The target was probable prefoldin subunit 6 from Arthropoda.

Target sequence: MAENDLSKTTTLRSQLDGQLNENKVVKEELDRLDSSAVVYKLIGPALIKQDFEEARQNVNKRIDYIQQEIKRHEGNIEDVEKKAEEKRESIGKLQQQMQQIMIKQSQESQ

Starting binder sequence: SSVQVMSREEFVEFARQRGLEIELTEEELLGIKEEGKNGVIYNVDPDDAEDYRQAIRQLEEVAKNASPEKRKALEAAIAEIKKKLAEAEAAEAQ

The structures and effects described here are a model's predictions, plausible but untested by experiment.

The first variant put glutamine in place of the binder's Glu23, with no real predicted change from the starting design, which remained the reference. The glutamate had sat in a loop without a lasting partner. Glutamine, whose amide can donate hydrogen bonds, reached the backbone of the target's Pro45 and Leu47 and lay against Ala46, but these additions brought no advantage.

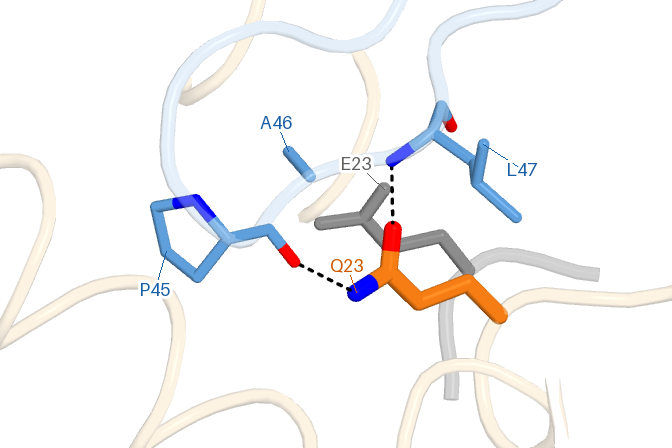
Glutamine in place of Glu23 near the target's Pro45, Ala46 and Leu47, with the old side chain gray, the new one orange and target residues blue. Here and below, any dashes link polar atoms that lie close in one sampled model; the text counts only contacts that most of the models share.

Phenylalanine in place of Pro46, together with valine in place of Asp47, also left the prediction level. The proline had only grazed the target's Arg62, whereas the larger ring spread across Gln19, Asn23, Arg62 and Ile66. Loop position 47 stayed at the fringe of the interface. Binder Lys37 and Val40 each gave up some packing, which may have offset the added surface.

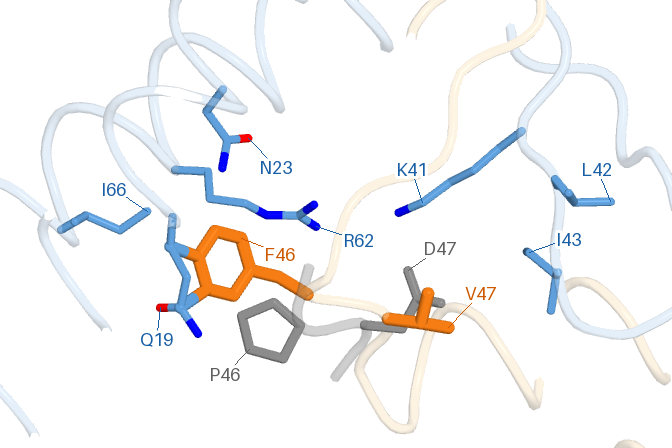
Phenylalanine in place of Pro46 and valine in place of Asp47, with the target's Gln19, Asn23, Lys41, Leu42, Ile43, Arg62 and Ile66.

With phenylalanine in place of Lys37, the predicted result was again a draw. This loop position moved from the target's Ser36 to Val38, a natural partner for a nonpolar ring, but the neighboring binder strand lost packing at Val40 and Tyr42.

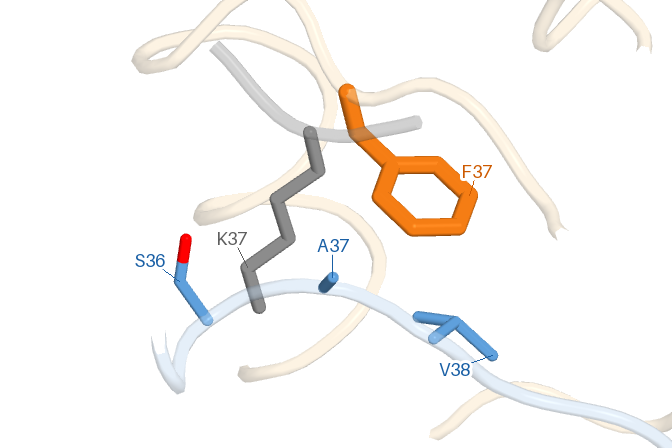
Phenylalanine in place of Lys37, beside the target's Ser36, Ala37 and Val38.

Methionine in place of Ser1 produced neither a predicted gain nor a loss. The terminal serine had just brushed the target's Glu22. The model could not place this variant reliably, so the methionine's contacts remained unknown.

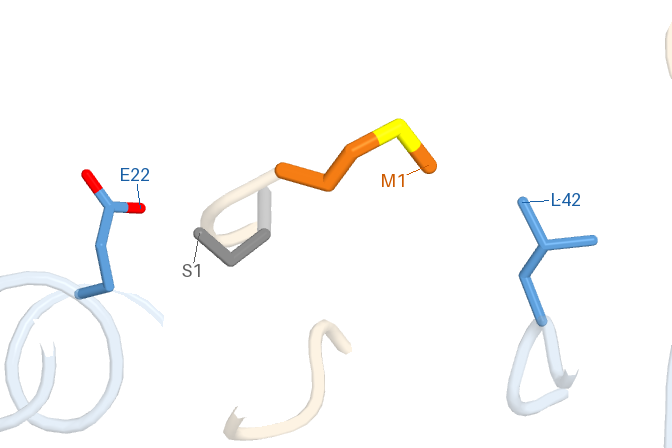
Methionine in place of Ser1, with the variant overlaid on the earlier design's pose near the target's Glu22 and Leu42.

The next variant had leucine in place of both Val3 and Glu28, and it was predicted to match the reference. In the binder's first strand, Leu3 kept the valine's contact with the target's Val26 but not with Glu29. In the second helix, Leu28 found nonpolar company in the target's Ala46 and Leu47, where the glutamate had merely skimmed Tyr40. Binder Phe11 meanwhile came off Tyr40, so packing seemed to have been redistributed more than improved.

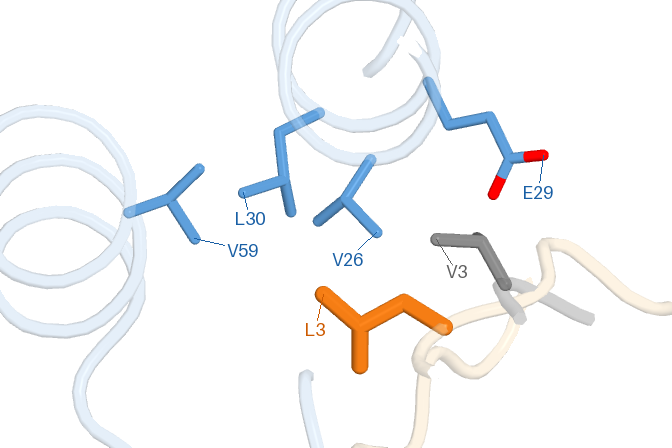
Leucine in place of Val3, with the target's Val26, Glu29, Leu30 and Val59.

Proline in place of Glu23 gave a predicted gain and became the new reference. The proline itself made only glancing contact with the target's Leu47 and Ile48. The larger difference lay just upstream, where binder Glu21 formed a backbone hydrogen bond with the target's Pro45 and rested on Ala46, and binder Leu20 reached Leu42. Since proline restricts the backbone, it probably favored a loop shape that fitted this edge of the target, something the extra side-chain contacts of glutamine had not achieved.

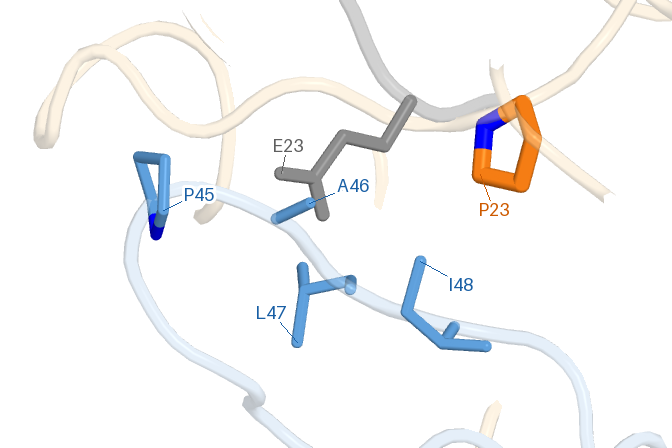
Proline in place of Glu23, alongside the target's Pro45, Ala46, Leu47 and Ile48.

On that background, lysine in place of Ser2 made no appreciable predicted difference. It turned light contact with the target's Glu22 and Val26 into real packing and added a salt bridge to Glu22. The charges were complementary, but an ion pair on a flexible terminus may gain little over contact with water.

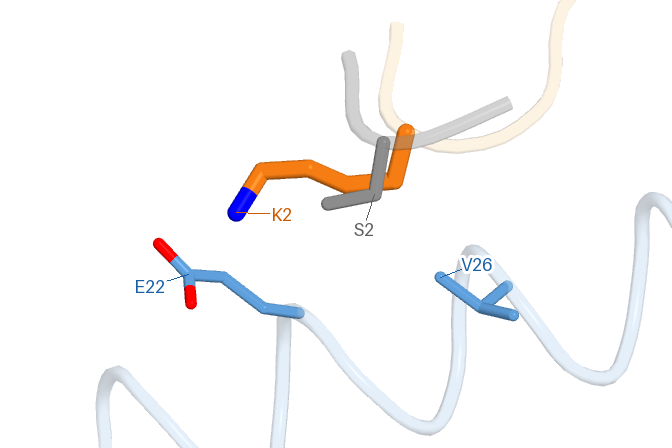
Lysine in place of Ser2, next to the target's Glu22 and Val26.

Lysine in place of both Asn38 and Gln58, with threonine in place of Ile81, brought a predicted loss. Position 38 kept its backbone bond to the target's Val38. In the third helix, Lys58 stayed on the target's Ile48 but traded the glutamine's hydrogen bond to the Lys49 backbone for one to Leu47. In the fourth, the smaller, more polar threonine nearly let go of the target's Pro45, which isoleucine had covered. Binder Glu21 also lost its hold on Pro45 and Ala46. A looser grip around Pro45 was a plausible cause, though this variant could not separate the three changes.

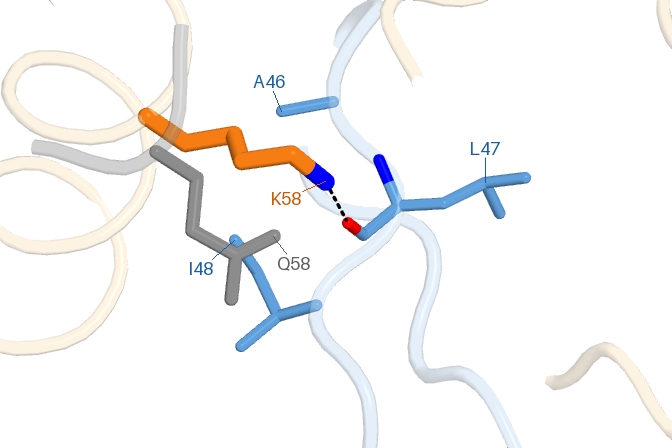
Lysine in place of Gln58, with the old binder overlaid on the new pose near the target's Ala46, Leu47 and Ile48.

Glycine in place of Leu24 was predicted to be neutral. The leucine had only skimmed the target's Tyr40, so removing this loop side chain sacrificed little, and the loss of backbone-directed hydrogen bonds at binder Asn38 and Asn43 was tolerated.

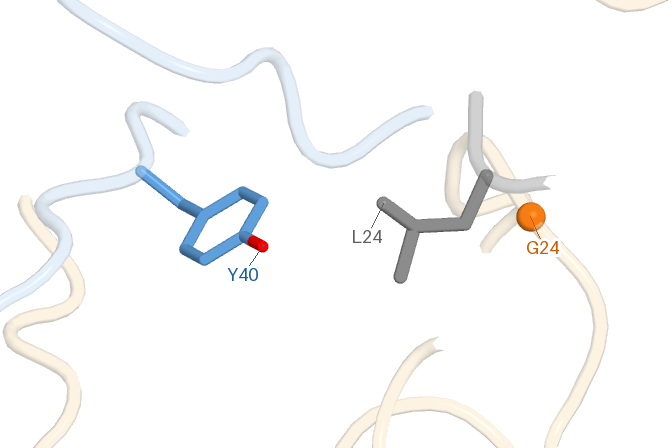
Glycine in place of Leu24, near the target's Tyr40.

Phenylalanine in place of Leu24 likewise left the prediction where it was. The ring did settle against the target's Tyr40, while the backbone bond to Val38 passed from binder Asn38 to Gly39 and binder Tyr42 lost some packing. With glycine and phenylalanine equally acceptable, side-chain size at position 24 appeared to matter little.

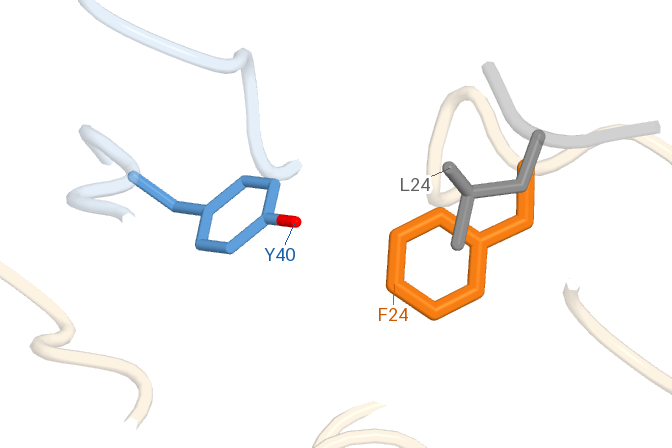
Phenylalanine in place of Leu24, near the target's Tyr40.

No predicted gain or loss followed from threonine in place of Val44, in the loop after the binder's second strand. Valine had faced the target's Asn23 and Val26. Threonine, similar in shape but bearing a hydroxyl, lay against Lys41 and Arg62 and hydrogen-bonded to the lysine. Its binder neighbors Asn43, Asp45 and Asp47 each shed a contact, perhaps cancelling any benefit.

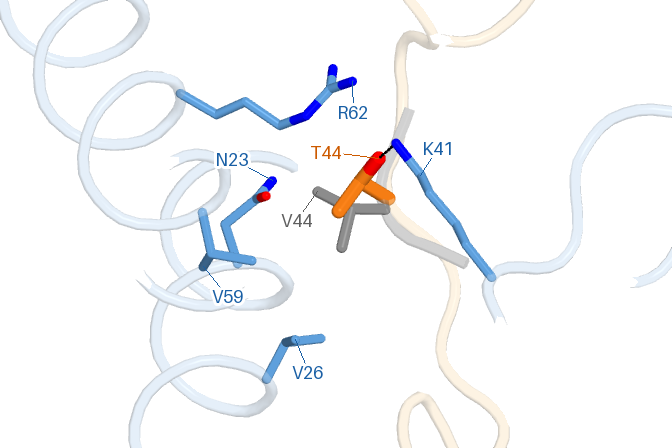
Threonine in place of Val44, among the target's Asn23, Val26, Lys41, Val59 and Arg62.

Glycine in place of Phe11, lysine in place of Glu21 and aspartate in place of Asn38 together caused a large predicted loss. In the reference, Phe11 in the first helix had covered the target's Tyr40 and Leu47, Glu21 had paired with the backbone of Pro45 and Leu47, and Asn38 with that of Val38. The variant had no dependable placement, so new contacts could not be read. Glycine would strip away a nonpolar side chain and could weaken the helix, but the two charge changes might also have contributed.

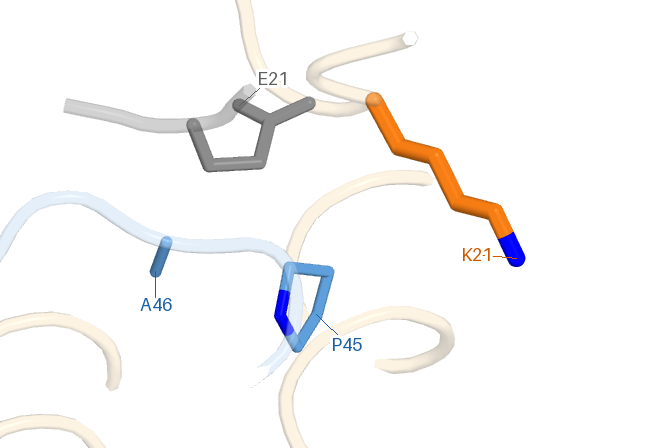
Lysine in place of Glu21, with the variant overlaid on the earlier design's pose near the target's Pro45 and Ala46.

Leucine in place of Phe11, lysine in place of Asn38 and alanine in place of Val44 yielded a predicted gain, and all three entered the reference. Leucine still covered the target's Tyr40 and Leu47, so an aromatic ring was not required there, and Lys38 preserved the backbone bond to Val38. Ala44 left the target's Asn23 and Val26 for Lys41 and Ile43, and its backbone bonded to Leu42, whose bond with binder Asn43 disappeared. A smaller residue may have let the end of the strand lie closer, although no change was tested alone. Binder Ile22 also joined the cluster around the target's Leu47.

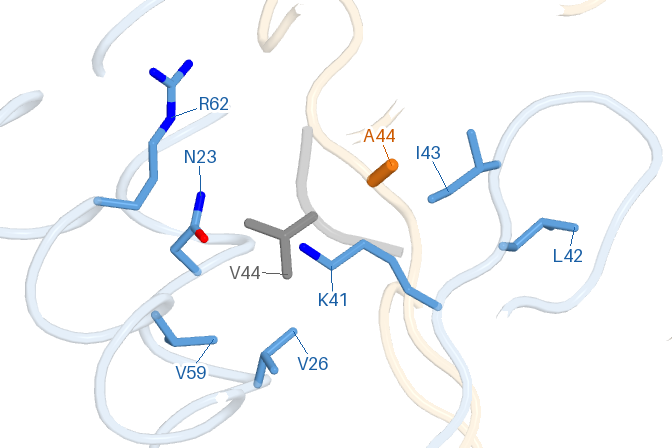
Alanine in place of Val44, with the target's Asn23, Val26, Lys41, Leu42, Ile43, Val59 and Arg62.

A predicted loss came with arginine in place of Val5 and tyrosine in place of Glu80. Arg5, in the first strand, replaced simple packing against the target's Glu29 with a salt bridge, but also brought its positive charge near the target's Arg32. Tyr80, in the fourth helix, kept the contact with Pro45 and extended it to Gly44. Charge repulsion or a poor fit of the bulky ring could have been responsible.

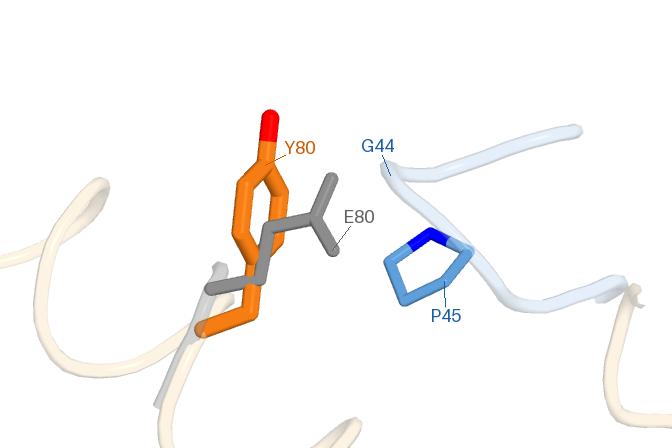
Tyrosine in place of Glu80, against the target's Gly44 and Pro45.

Valine in place of Gly39 and lysine in place of Asn43 made for a predicted gain, and the reference took on both. Each original residue had been in only faint contact with the target. Binder Val39 now lay against the target's Tyr40, and valine generally suits a strand much better than glycine does. Lys43 leaned on the target's Leu42, presumably through the nonpolar part of its long side chain. Binder Asp47 gained contacts with the target's Ile43 and Gly44, while Ala44 lost its backbone bond to Leu42, so that bond was apparently dispensable. Either change, or both, could have supplied the benefit.

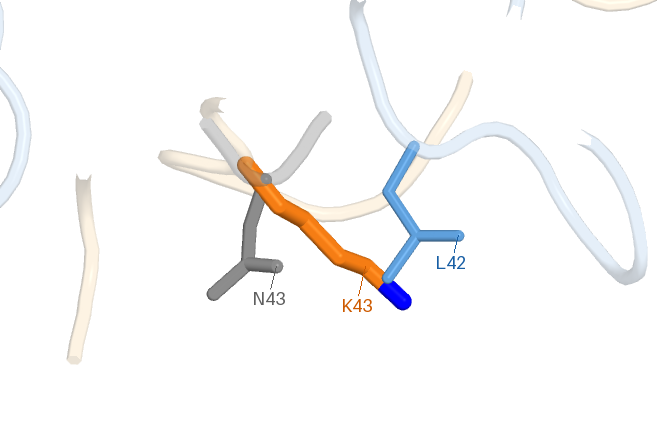
Lysine in place of Asn43, beside the target's Leu42.

Methionine in place of Glu21, arginine in place of Lys37 and histidine in place of Asp51 resulted in a predicted loss. Met21 retained the backbone bonds to the target's Pro45 and Leu47, and Arg37 stayed on Val38 while adding a hydrogen bond to the Ser36 backbone. In the third helix, Asp51 had formed a salt bridge with the target's Lys41 and touched Ile43. Histidine still hydrogen-bonded to the lysine but offered no negative charge. That was a likely cost, though not an isolated one, and binder Asp45 also came close to the like-charged Glu22 of the target.

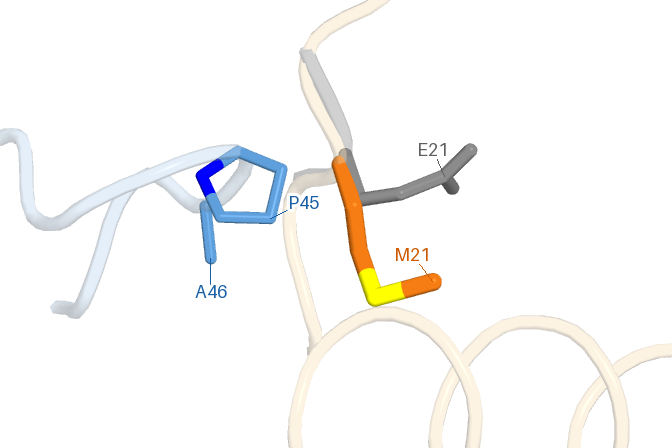
Methionine in place of Glu21, near the target's Pro45 and Ala46.

Lysine in place of Gln58, this time alone, was predicted to be on a par with the reference and was not kept. It held on to the target's Ile48 while giving up the packing and hydrogen bond at Lys49. This tolerance, along with the presence of Lys38 in an improved design, pointed toward Thr81 in the earlier three-change loss, although the backgrounds differed.

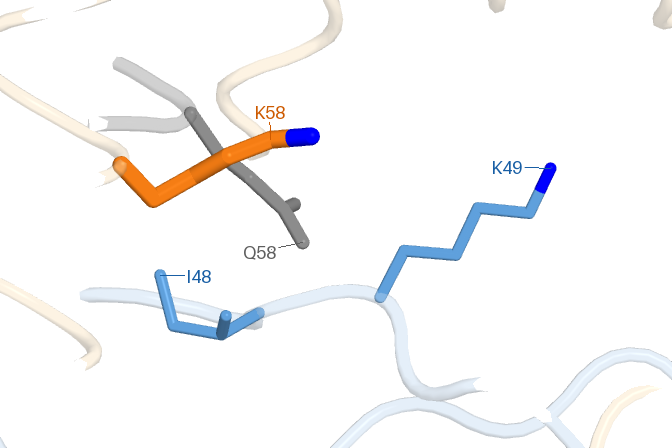
Lysine in place of Gln58, with the target's Ile48 and Lys49.

The best design overall was therefore the reference carrying Leu11, Pro23, Lys38, Val39, Lys43 and Ala44. It represented a large predicted gain over the start, with a confidently modelled interface.

Final binder sequence: SSVQVMSREELVEFARQRGLEIPLTEEELLGIKEEGKKVVIYKADPDDAEDYRQAIRQLEEVAKNASPEKRKALEAAIAEIKKKLAEAEAAEAQ

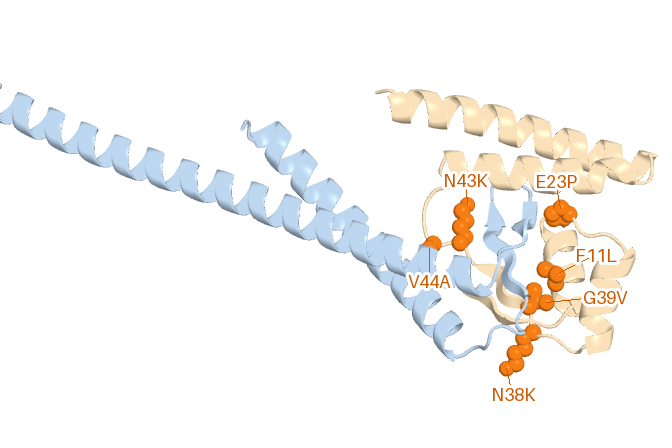
The final complex, with the target pale blue, the binder pale orange and the side chains that differ from the start shown as orange spheres.

The predictions favored a binder that paired its backbone with the target's strands: binder residues 38, 40 and 42 along the target's Val38, Tyr40 and Leu42, and residue 21 along Pro45 and Leu47, with proline at 23 apparently shaping that loop. Around this pairing they favored nonpolar cover. Binder Leu11 and Val39 met the target's Tyr40; Leu20, Ile22 and Ile41 met Leu47; Tyr52 and Ala55 met Ile43; and Ile81 met Pro45. Binder Val3 and Tyr42 reached the target's helix at Val26. A small residue at 44 and a lysine at 43 belonged to the improved combinations, and acidic side chains at binder positions 51 and 45 complemented the target's Lys41 and Arg62.

With the caution that every loss involved several changes, the predictions argued against glycine at 11, a small polar residue at 81, removing the charge at 51, and combining arginine at 5 with tyrosine at 80. Extra side-chain contacts at positions 2, 24, 37 and 46 brought no predicted benefit in the variants tried.